User: The target is a DUF5672 domain-containing protein from Spirosoma arboris.

Target sequence: MDAFVFRDELMEWCRKGYDYIGAPWLEGWSMATPTSPFIGVGNGGFSLRKISSLLKVSNSFSYIFWPSELWKKFQAVSSRDKPAALVDLAKNLTIRNNTFHWFNDRAKTEDVFWGMFVKRNFTWFTIPDAEEATQFSIEAQPQRLHELNQHQLPFGCHAWWKYDLEFWRPFIREFGYDI

Starting minibinder: SREWVKNMEHVIEVLEKQAKKAAASGKVKPKGKVEVIPLPFGSFQIQLTVVDDDDDDDEYSLTIYYDDEN

Predicted complex (target, then binder):
């Protein structure tokens, strides 16, 4: 039970013209606490995307990772894992470290790609801040983010079964769900 | 099962209703239906595409991942 829609706001969000929107991420991800800082936007499990912008990025030839970032990542790996990490480093030092090959290789962390790497590397690519994104969708820390949103329900939510079913239960029951 | 399917069907119904309402107002050209796309390990992706009927005709996709871990 991974998603729910609370508000009639689909077109209002489209008309804001953002290229990508999802629930805010909190430091610690699934282990986030009520005091974890925001680290970005946004979770792909409930997301709105402007198709022309995604196509423009997908058809570009731009590096995703800087060589210094790749080297730091490799240096942080344990000695047991260094052989596999060396293979990954070699892959990312090639022309495969670009938007064209990333999409052709079907990368697993699609939302991190849009919300962090594309935002960093494509200055025209617009994403709301965490406070506005909270009005769009909530995933982690739903009680905290609901309070931040002045106790207003977001447009939708994701992973409500996992992230505090007891918080979501009364709201979802009002829609006729027997939970 | 059953609760997971009911949840997905509800979300699809709500989204289609919002898209139909927007289309009836003459402000949106609905491009497509809600699509259910199967994913590995029994997961699904729900995708609704709408076109904003303004001068730009911008196309948007609302994407939802459903996990079969109920």
């Amino acid at each position: 039970m991974d998603a729910f829609v609370f508000r009639d706001e689909l077109m209002e969000w489209c008309r804001k013209g953002y290229d990508y929107i999802g629930a805010p991420w909190l430091e610690g991800w699934s282990m986030a606490t009520p005091t974890s800082p925001f680290i970005g936007v946004g979770n792909g499990g409930f997301s709105l995307r402007k198709i022309s912008s995604l196509l423009k990025v997908s058809n570009s030839f731009s590096y995703i990772f800087w060589p210094s970032e790749l080297w730091k990542k490799f240096q942080a790996v344990s000695s047991r894992d260094k052989p596999a990490a060396l293979v990954d480093l070699a892959k990312n030092l090639t022309i495969r470290n670009n938007t064209f090959h990333w999409f052709n290789d079907r990368a697993k962390t699609e939302d991190v790609f849009w919300g962090m790497f594309v935002k960093r590397n494509f200055t025209w690519f617009t994403i709301p801040d965490a406070e506005e994104a909270t009005q769009f969708s909530i995933e982690a820390q739903p009680q905290r983010l609901h309070e931040l949103n002045q106790h207003q329900l977001p447009f939708g939510c994701h992973a409500w079964w996992k992230y505090d079913l007891e918080f979501w239960r009364p709201f979802i029951r009002e829609f006729g769900y027997d939970i | 099962s059953r609760e997971w399917v009911k949840n997905m069907e509800h979300v699809i119904e709500v989204l289609e209703k919002q898209a139909k309402k927007a289309a009836a107002s003459g402000k949106v050209k609905p491009k497509g239906k809600v699509e259910v796309i199967p994913l590995p390990f029994g997961s699904f992706q729900i995708q609704l595409t709408v076109v904003d009927d303004d001068d730009d005709d911008d196309e948007y996709s609302l994407t939802i991942y459903y996990d079969d871990e109920n």

All structures and binding outcomes here are computed predictions, not laboratory measurements.

What happens with phenylalanine in place of the binder's Lys6 and glutamate in place of its Leu62?

Advisor: Predicted binding is far weaker than for the starting design, and no reliable pose emerges. Binder Lys6 only grazes target Tyr177, but Leu62 nestles among target Leu10, Phe46, Leu48 and Phe155. Burying a charge there is probably costly, though the two mutations are not tested separately.

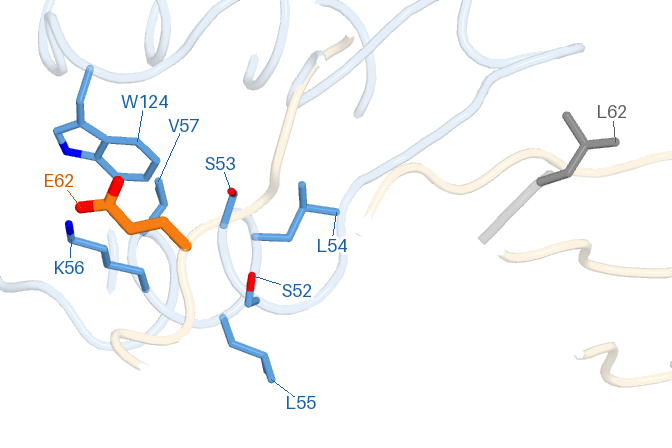
Glutamate in place of Leu62, overlaid on the earlier pose, with the old side chain gray, the new one orange and target residues, including Leu54, Leu55 and Trp124, blue. These views use one predicted model apiece and draw its polar contacts as dashes; the description keeps to bonds found in a majority of the models.

User: What about arginine in place of Gln18 and threonine in place of Asn70?

Advisor: This variant scores far below the start. Binder Gln18, on the helix, hydrogen-bonds to the backbone of target Arg7 and Leu10, while the terminal Asn70 hardly reaches the target. Neither replacement holds a contact, so losing the glutamine's bonds is a likely cause.

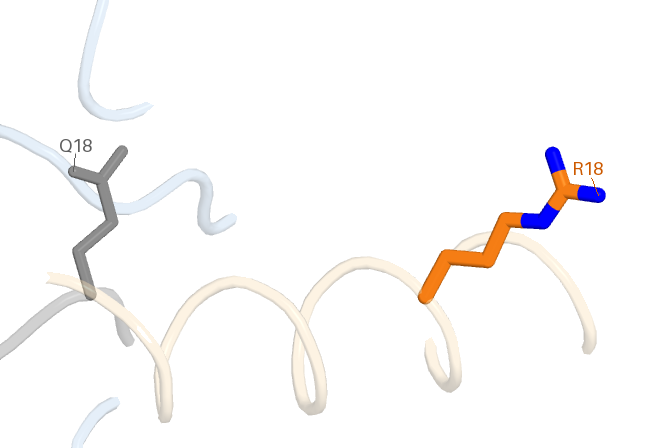
Arginine in place of Gln18, with the old binder overlaid on the new pose and no target residue near enough to draw.

User: And proline in place of Glu59, with leucine in place of Asn70?

Advisor: Predicted affinity is lower than the start's. Binder position 59, on the strand that pairs with the target, keeps its backbone bond and packing with target Ile51, and Leu70 finds no lasting partner. Proline may strain the strand, but the contacts leave the drop unexplained.

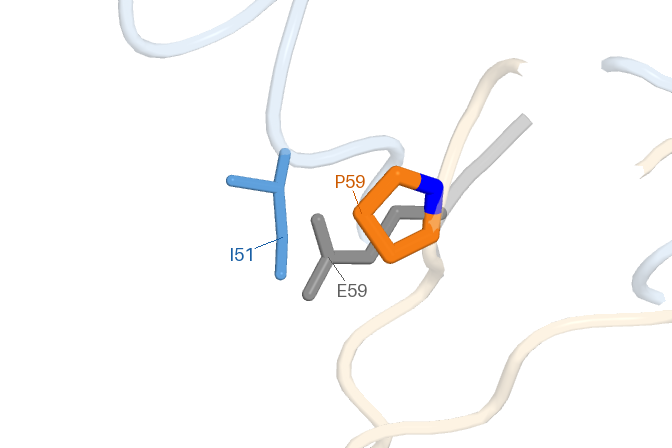
Proline in place of Glu59, beside target Ile51.

User: How do valine in place of His10 and tryptophan in place of Tyr60 fare?

Advisor: They underperform the start in silico. Binder Val10 keeps histidine's contact with target Tyr177 but no longer reaches Phe4. Binder Trp60 retains tyrosine's contacts with target Cys14 and Lys50 and adds Leu48. Thinner packing along the helix may outweigh that gain.

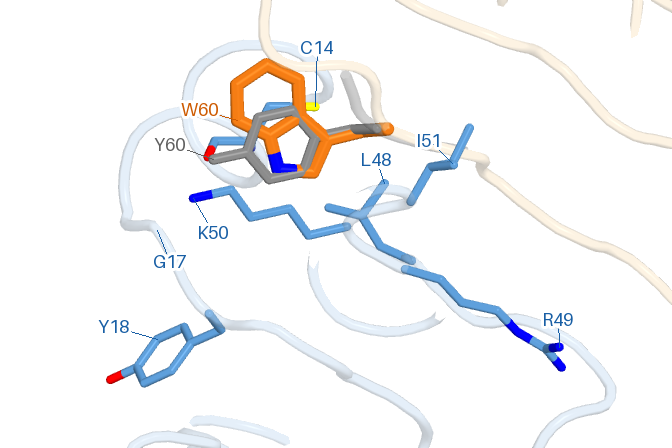
Tryptophan in place of Tyr60, near target Cys14, Leu48 and Lys50.

User: What of tyrosine in place of Val11 and leucine in place of Tyr65?

Advisor: The pair is predicted to destabilize the starting complex. Binder Tyr11 rests against target Val5. Binder Leu65 preserves the backbone bonds to target Gly45 and His158, but loses the Gly44 contact and, lacking a hydroxyl, the bond to Glu110. Those losses may contribute.

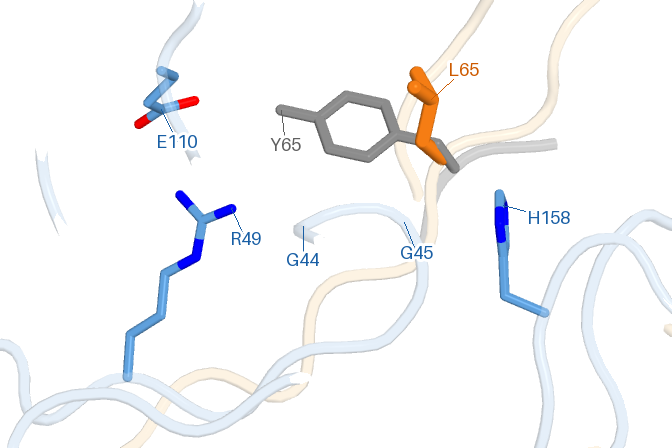
Leucine in place of Tyr65, near target Gly44, Gly45, Glu110 and His158.

User: Suppose asparagine goes in place of both Leu48 and Tyr60?

Advisor: Predicted binding is much weaker than the start's, with no dependable pose. Binder Leu48 only brushes target Leu10, whereas Tyr60 lies against target Cys14 and Lys50. Small polar replacements plausibly sacrifice that packing and may unsettle the binder's own sheet.

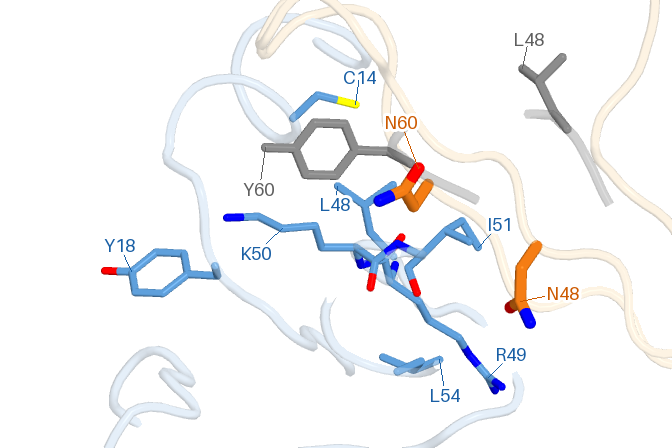
Asparagine in place of Tyr60 and Leu48, overlaid on the earlier pose near target Cys14, Tyr18 and Lys50.

User: What about histidine in place of Leu62 and lysine in place of Tyr66?

Advisor: The variant scores far below the start and cannot be placed with confidence. Binder Tyr66 originally leans on target Asp2. Losing that may matter, and histidine's polar ring probably suits the greasy pocket around binder position 62 poorly.

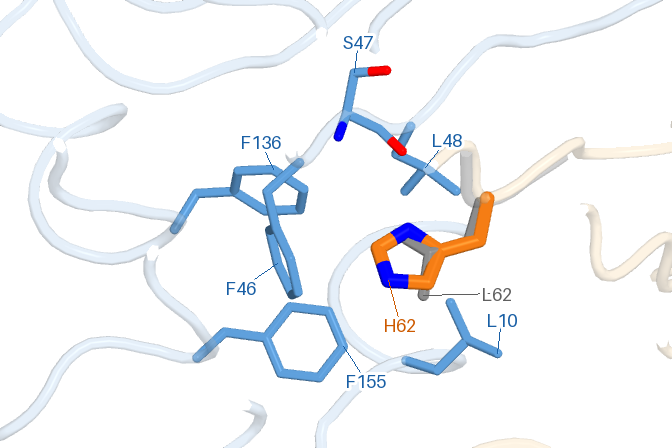
Histidine in place of Leu62, among target Leu10, Phe46, Leu48 and Phe155.

User: And tyrosine in place of Ser61, with leucine in place of Ile64?

Advisor: Predicted affinity is lower than for the start. Both strand positions keep their partners: target Arg49 and Ile51 for Tyr61, target Ala3 and Phe46 for Leu64. Between them, however, binder Leu62 loses target Phe46 and binder Thr63 stops packing against target Arg49, suggesting that the new shapes disturb their neighbors.

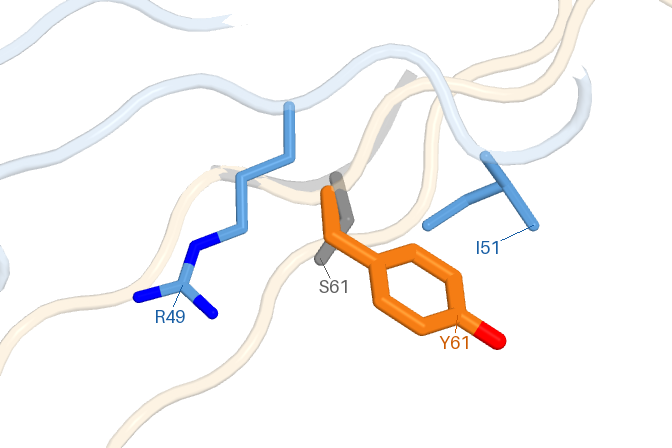
Tyrosine in place of Ser61, beside target Arg49 and Ile51.

User: What follows from aspartate in place of Glu3 and arginine in place of Leu15?

Advisor: In silico, this greatly underperforms the start. The shorter Asp3 scarcely reaches target Met1, and Arg15 gives up leucine's hydrophobic contact with target Val5. Binder Gln18 also loses its bonds to the target backbone, so the helix seems less well seated.

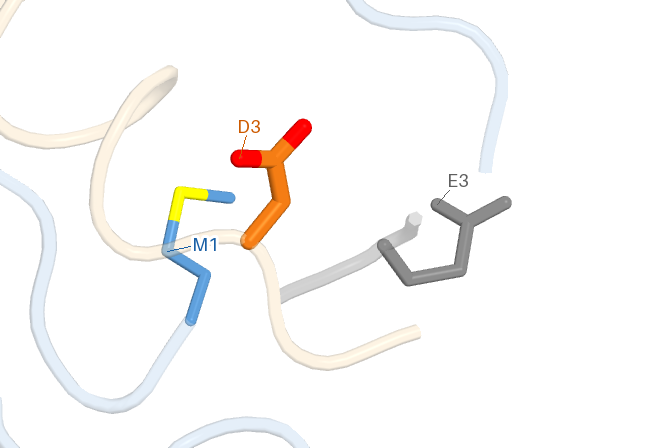
Aspartate in place of Glu3 near target Met1, with the old binder overlaid on the new pose.

User: How about serine in place of Leu62 and tryptophan in place of Asn70?

Advisor: Predicted binding is far weaker, and the start remains the best design so far. No trustworthy pose appears. Serine is probably too small and polar for the target pocket that leucine fills. All three Leu62 replacements point the same way, although each comes with another mutation.

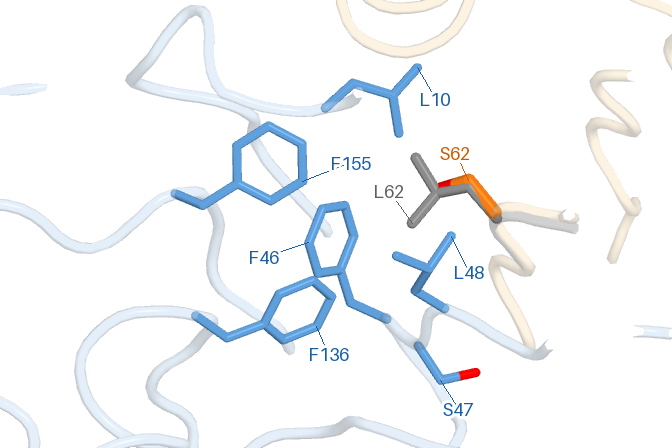
Serine in place of Leu62, among target Leu10, Phe46, Leu48 and Phe155.

User: What does leucine in place of both Asn7 and Thr63 do?

Advisor: This variant outperforms the start in silico and becomes the best design so far. Binder Leu7 gives up hydrogen bonds to target Ala3 and Tyr177, but adds Phe4 and Trp160 to its packing against Met1 and Tyr177. This aromatic patch appears to welcome a nonpolar side chain. Binder Leu63 keeps threonine's backbone bond to target Ser47 and contact with Arg49. Elsewhere, binder Glu3 and His10 gain bonds to the backbone of target Asp178 and Val5, respectively. Either mutation could be responsible.

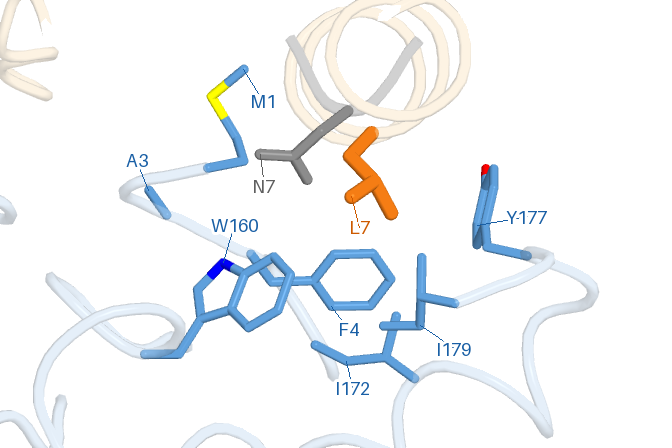
Leucine in place of Asn7, among target Met1, Phe4, Trp160 and Tyr177.

User: Keeping both leucines, what about asparagine in place of Lys27 and threonine in place of Pro40?

Advisor: That scores far below the best design so far, and the binder docks differently. Its Lys27 only skims target Arg15, while Pro40 and both replacements make no persistent contact. These contacts do not explain the result; a change in the binder's shape might.

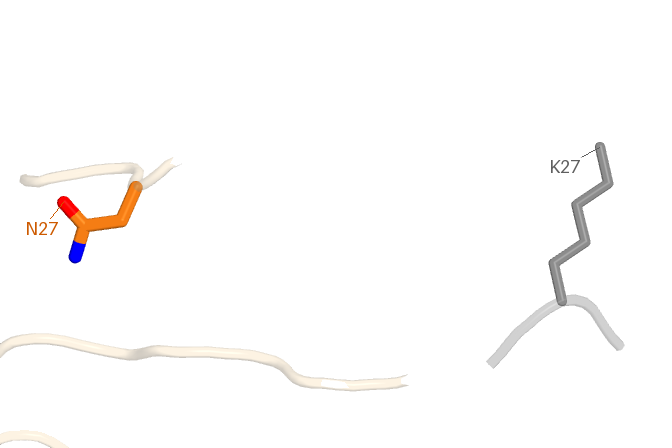
Asparagine in place of Lys27, with the old binder overlaid on the new pose and no target residue within drawing range.

User: And proline in place of Leu48, with serine in place of Tyr66?

Advisor: Predicted affinity is much lower than for the best design so far. Binder Pro48 gains packing with target Leu10 and Met11, but Ser66 loses tyrosine's contact with target Met1, and binder Asp52 loses its salt bridge to target Arg15. Proline, lacking a backbone NH, may distort its strand.

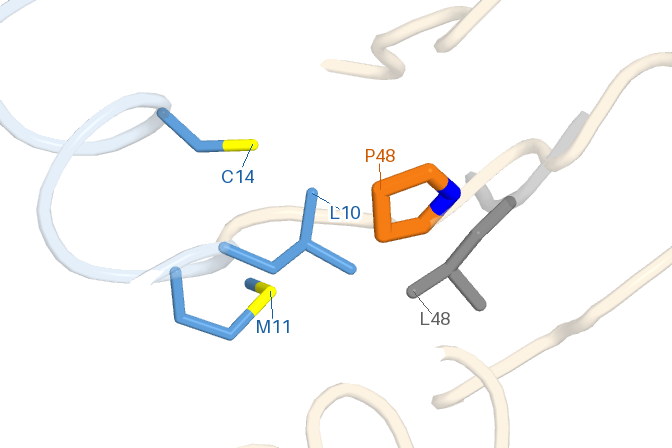
Proline in place of Leu48 near target Leu10, Met11 and Cys14, with the old binder overlaid on the new pose.

User: What about leucine in place of Lys27 and tyrosine in place of Leu48?

Advisor: The variant underperforms the best design so far in silico. Both positions turn glancing contacts into packing, Leu27 with target Arg15 and Tyr48 with target Leu10, so the contacts offer no clear reason for the decline.

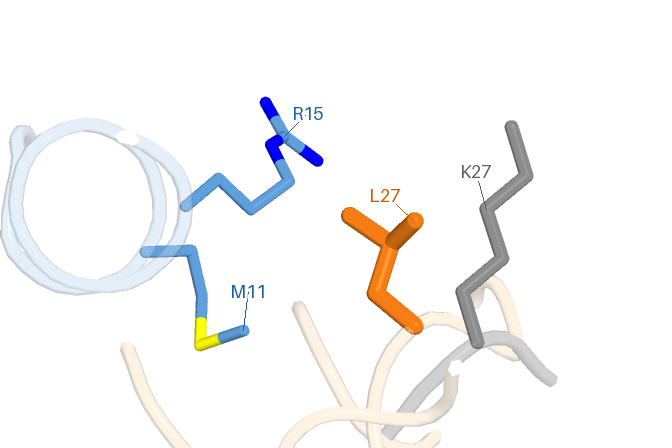
Leucine in place of Lys27, beside target Met11 and Arg15.

User: How do proline in place of Asp56 and histidine in place of Glu69 fare?

Advisor: They are predicted to stabilize the complex, and join the two leucines in the best design so far. Neither new loop residue holds a target contact. However, binder Glu69 sits near target Asp2, so replacing it plausibly relieves repulsion between negative charges. Pro56 might also stiffen its loop; the effects cannot be separated.

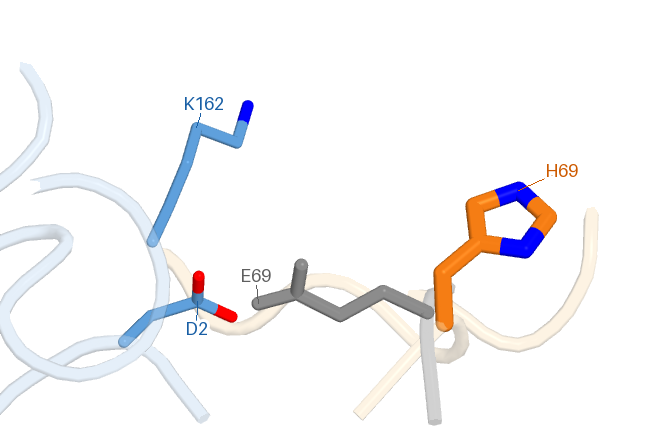
Histidine in place of Glu69, with target Asp2 and Lys162.

User: From there, what about valine in place of Ala19 and phenylalanine in place of Tyr66?

Advisor: Predicted binding is weaker, so neither is kept. Binder position 19 only grazes target Leu10 either way. Binder Phe66 retains target Ala3 but loses Met1 and Asp2, hinting that tyrosine's hydroxyl helps engage that end of the target.

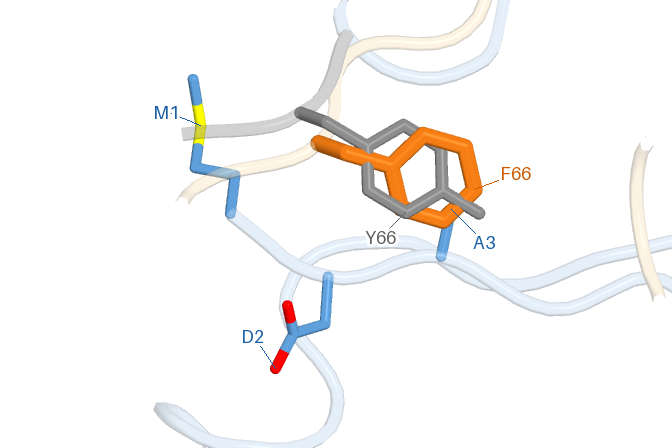
Phenylalanine in place of Tyr66, beside target Met1, Asp2 and Ala3.

User: Which design is best overall?

Advisor: The one with leucine in place of Asn7 and Thr63, proline in place of Asp56 and histidine in place of Glu69. It scores far above the start, with a confidently predicted interface.

Its sequence: SREWVKLMEHVIEVLEKQAKKAAASGKVKPKGKVEVIPLPFGSFQIQLTVVDDDDPDDEYSLLIYYDDHN

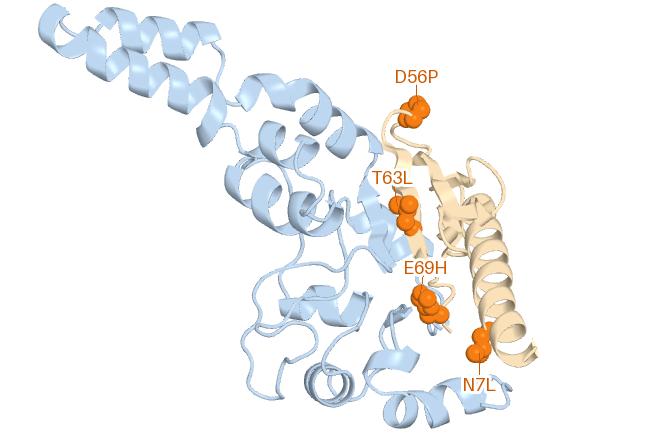
The whole final complex, with the target pale blue, the binder pale orange and side chains that differ from the start as orange spheres.

User: What does this target want from a binder?

Advisor: The predictions favor a strand, binder residues 59 to 65, whose backbone pairs with target Ile51, Arg49, Ser47 and Gly45. Its apparent anchor is hydrophobic Leu62, against target Phe46, Leu48 and Phe155. Around that anchor, the binder does best with Leu63, Ile64 and tyrosines at 60, 65 and 66.

On the binder's helix, they favor Leu7 in the aromatic patch, His10 against target Phe4, Leu15 against target Val5, and Gln18 bonding to the target backbone. The binder's Asp52 and Asp54 complement target Arg15, whereas an acid at binder position 69, near target Asp2, seems best avoided.

They disfavor polar or charged residues at binder position 62, arginine at 15 or 18, and proline at strand positions 48 or 59. Because the mutations come in pairs, each single-position preference remains an inference.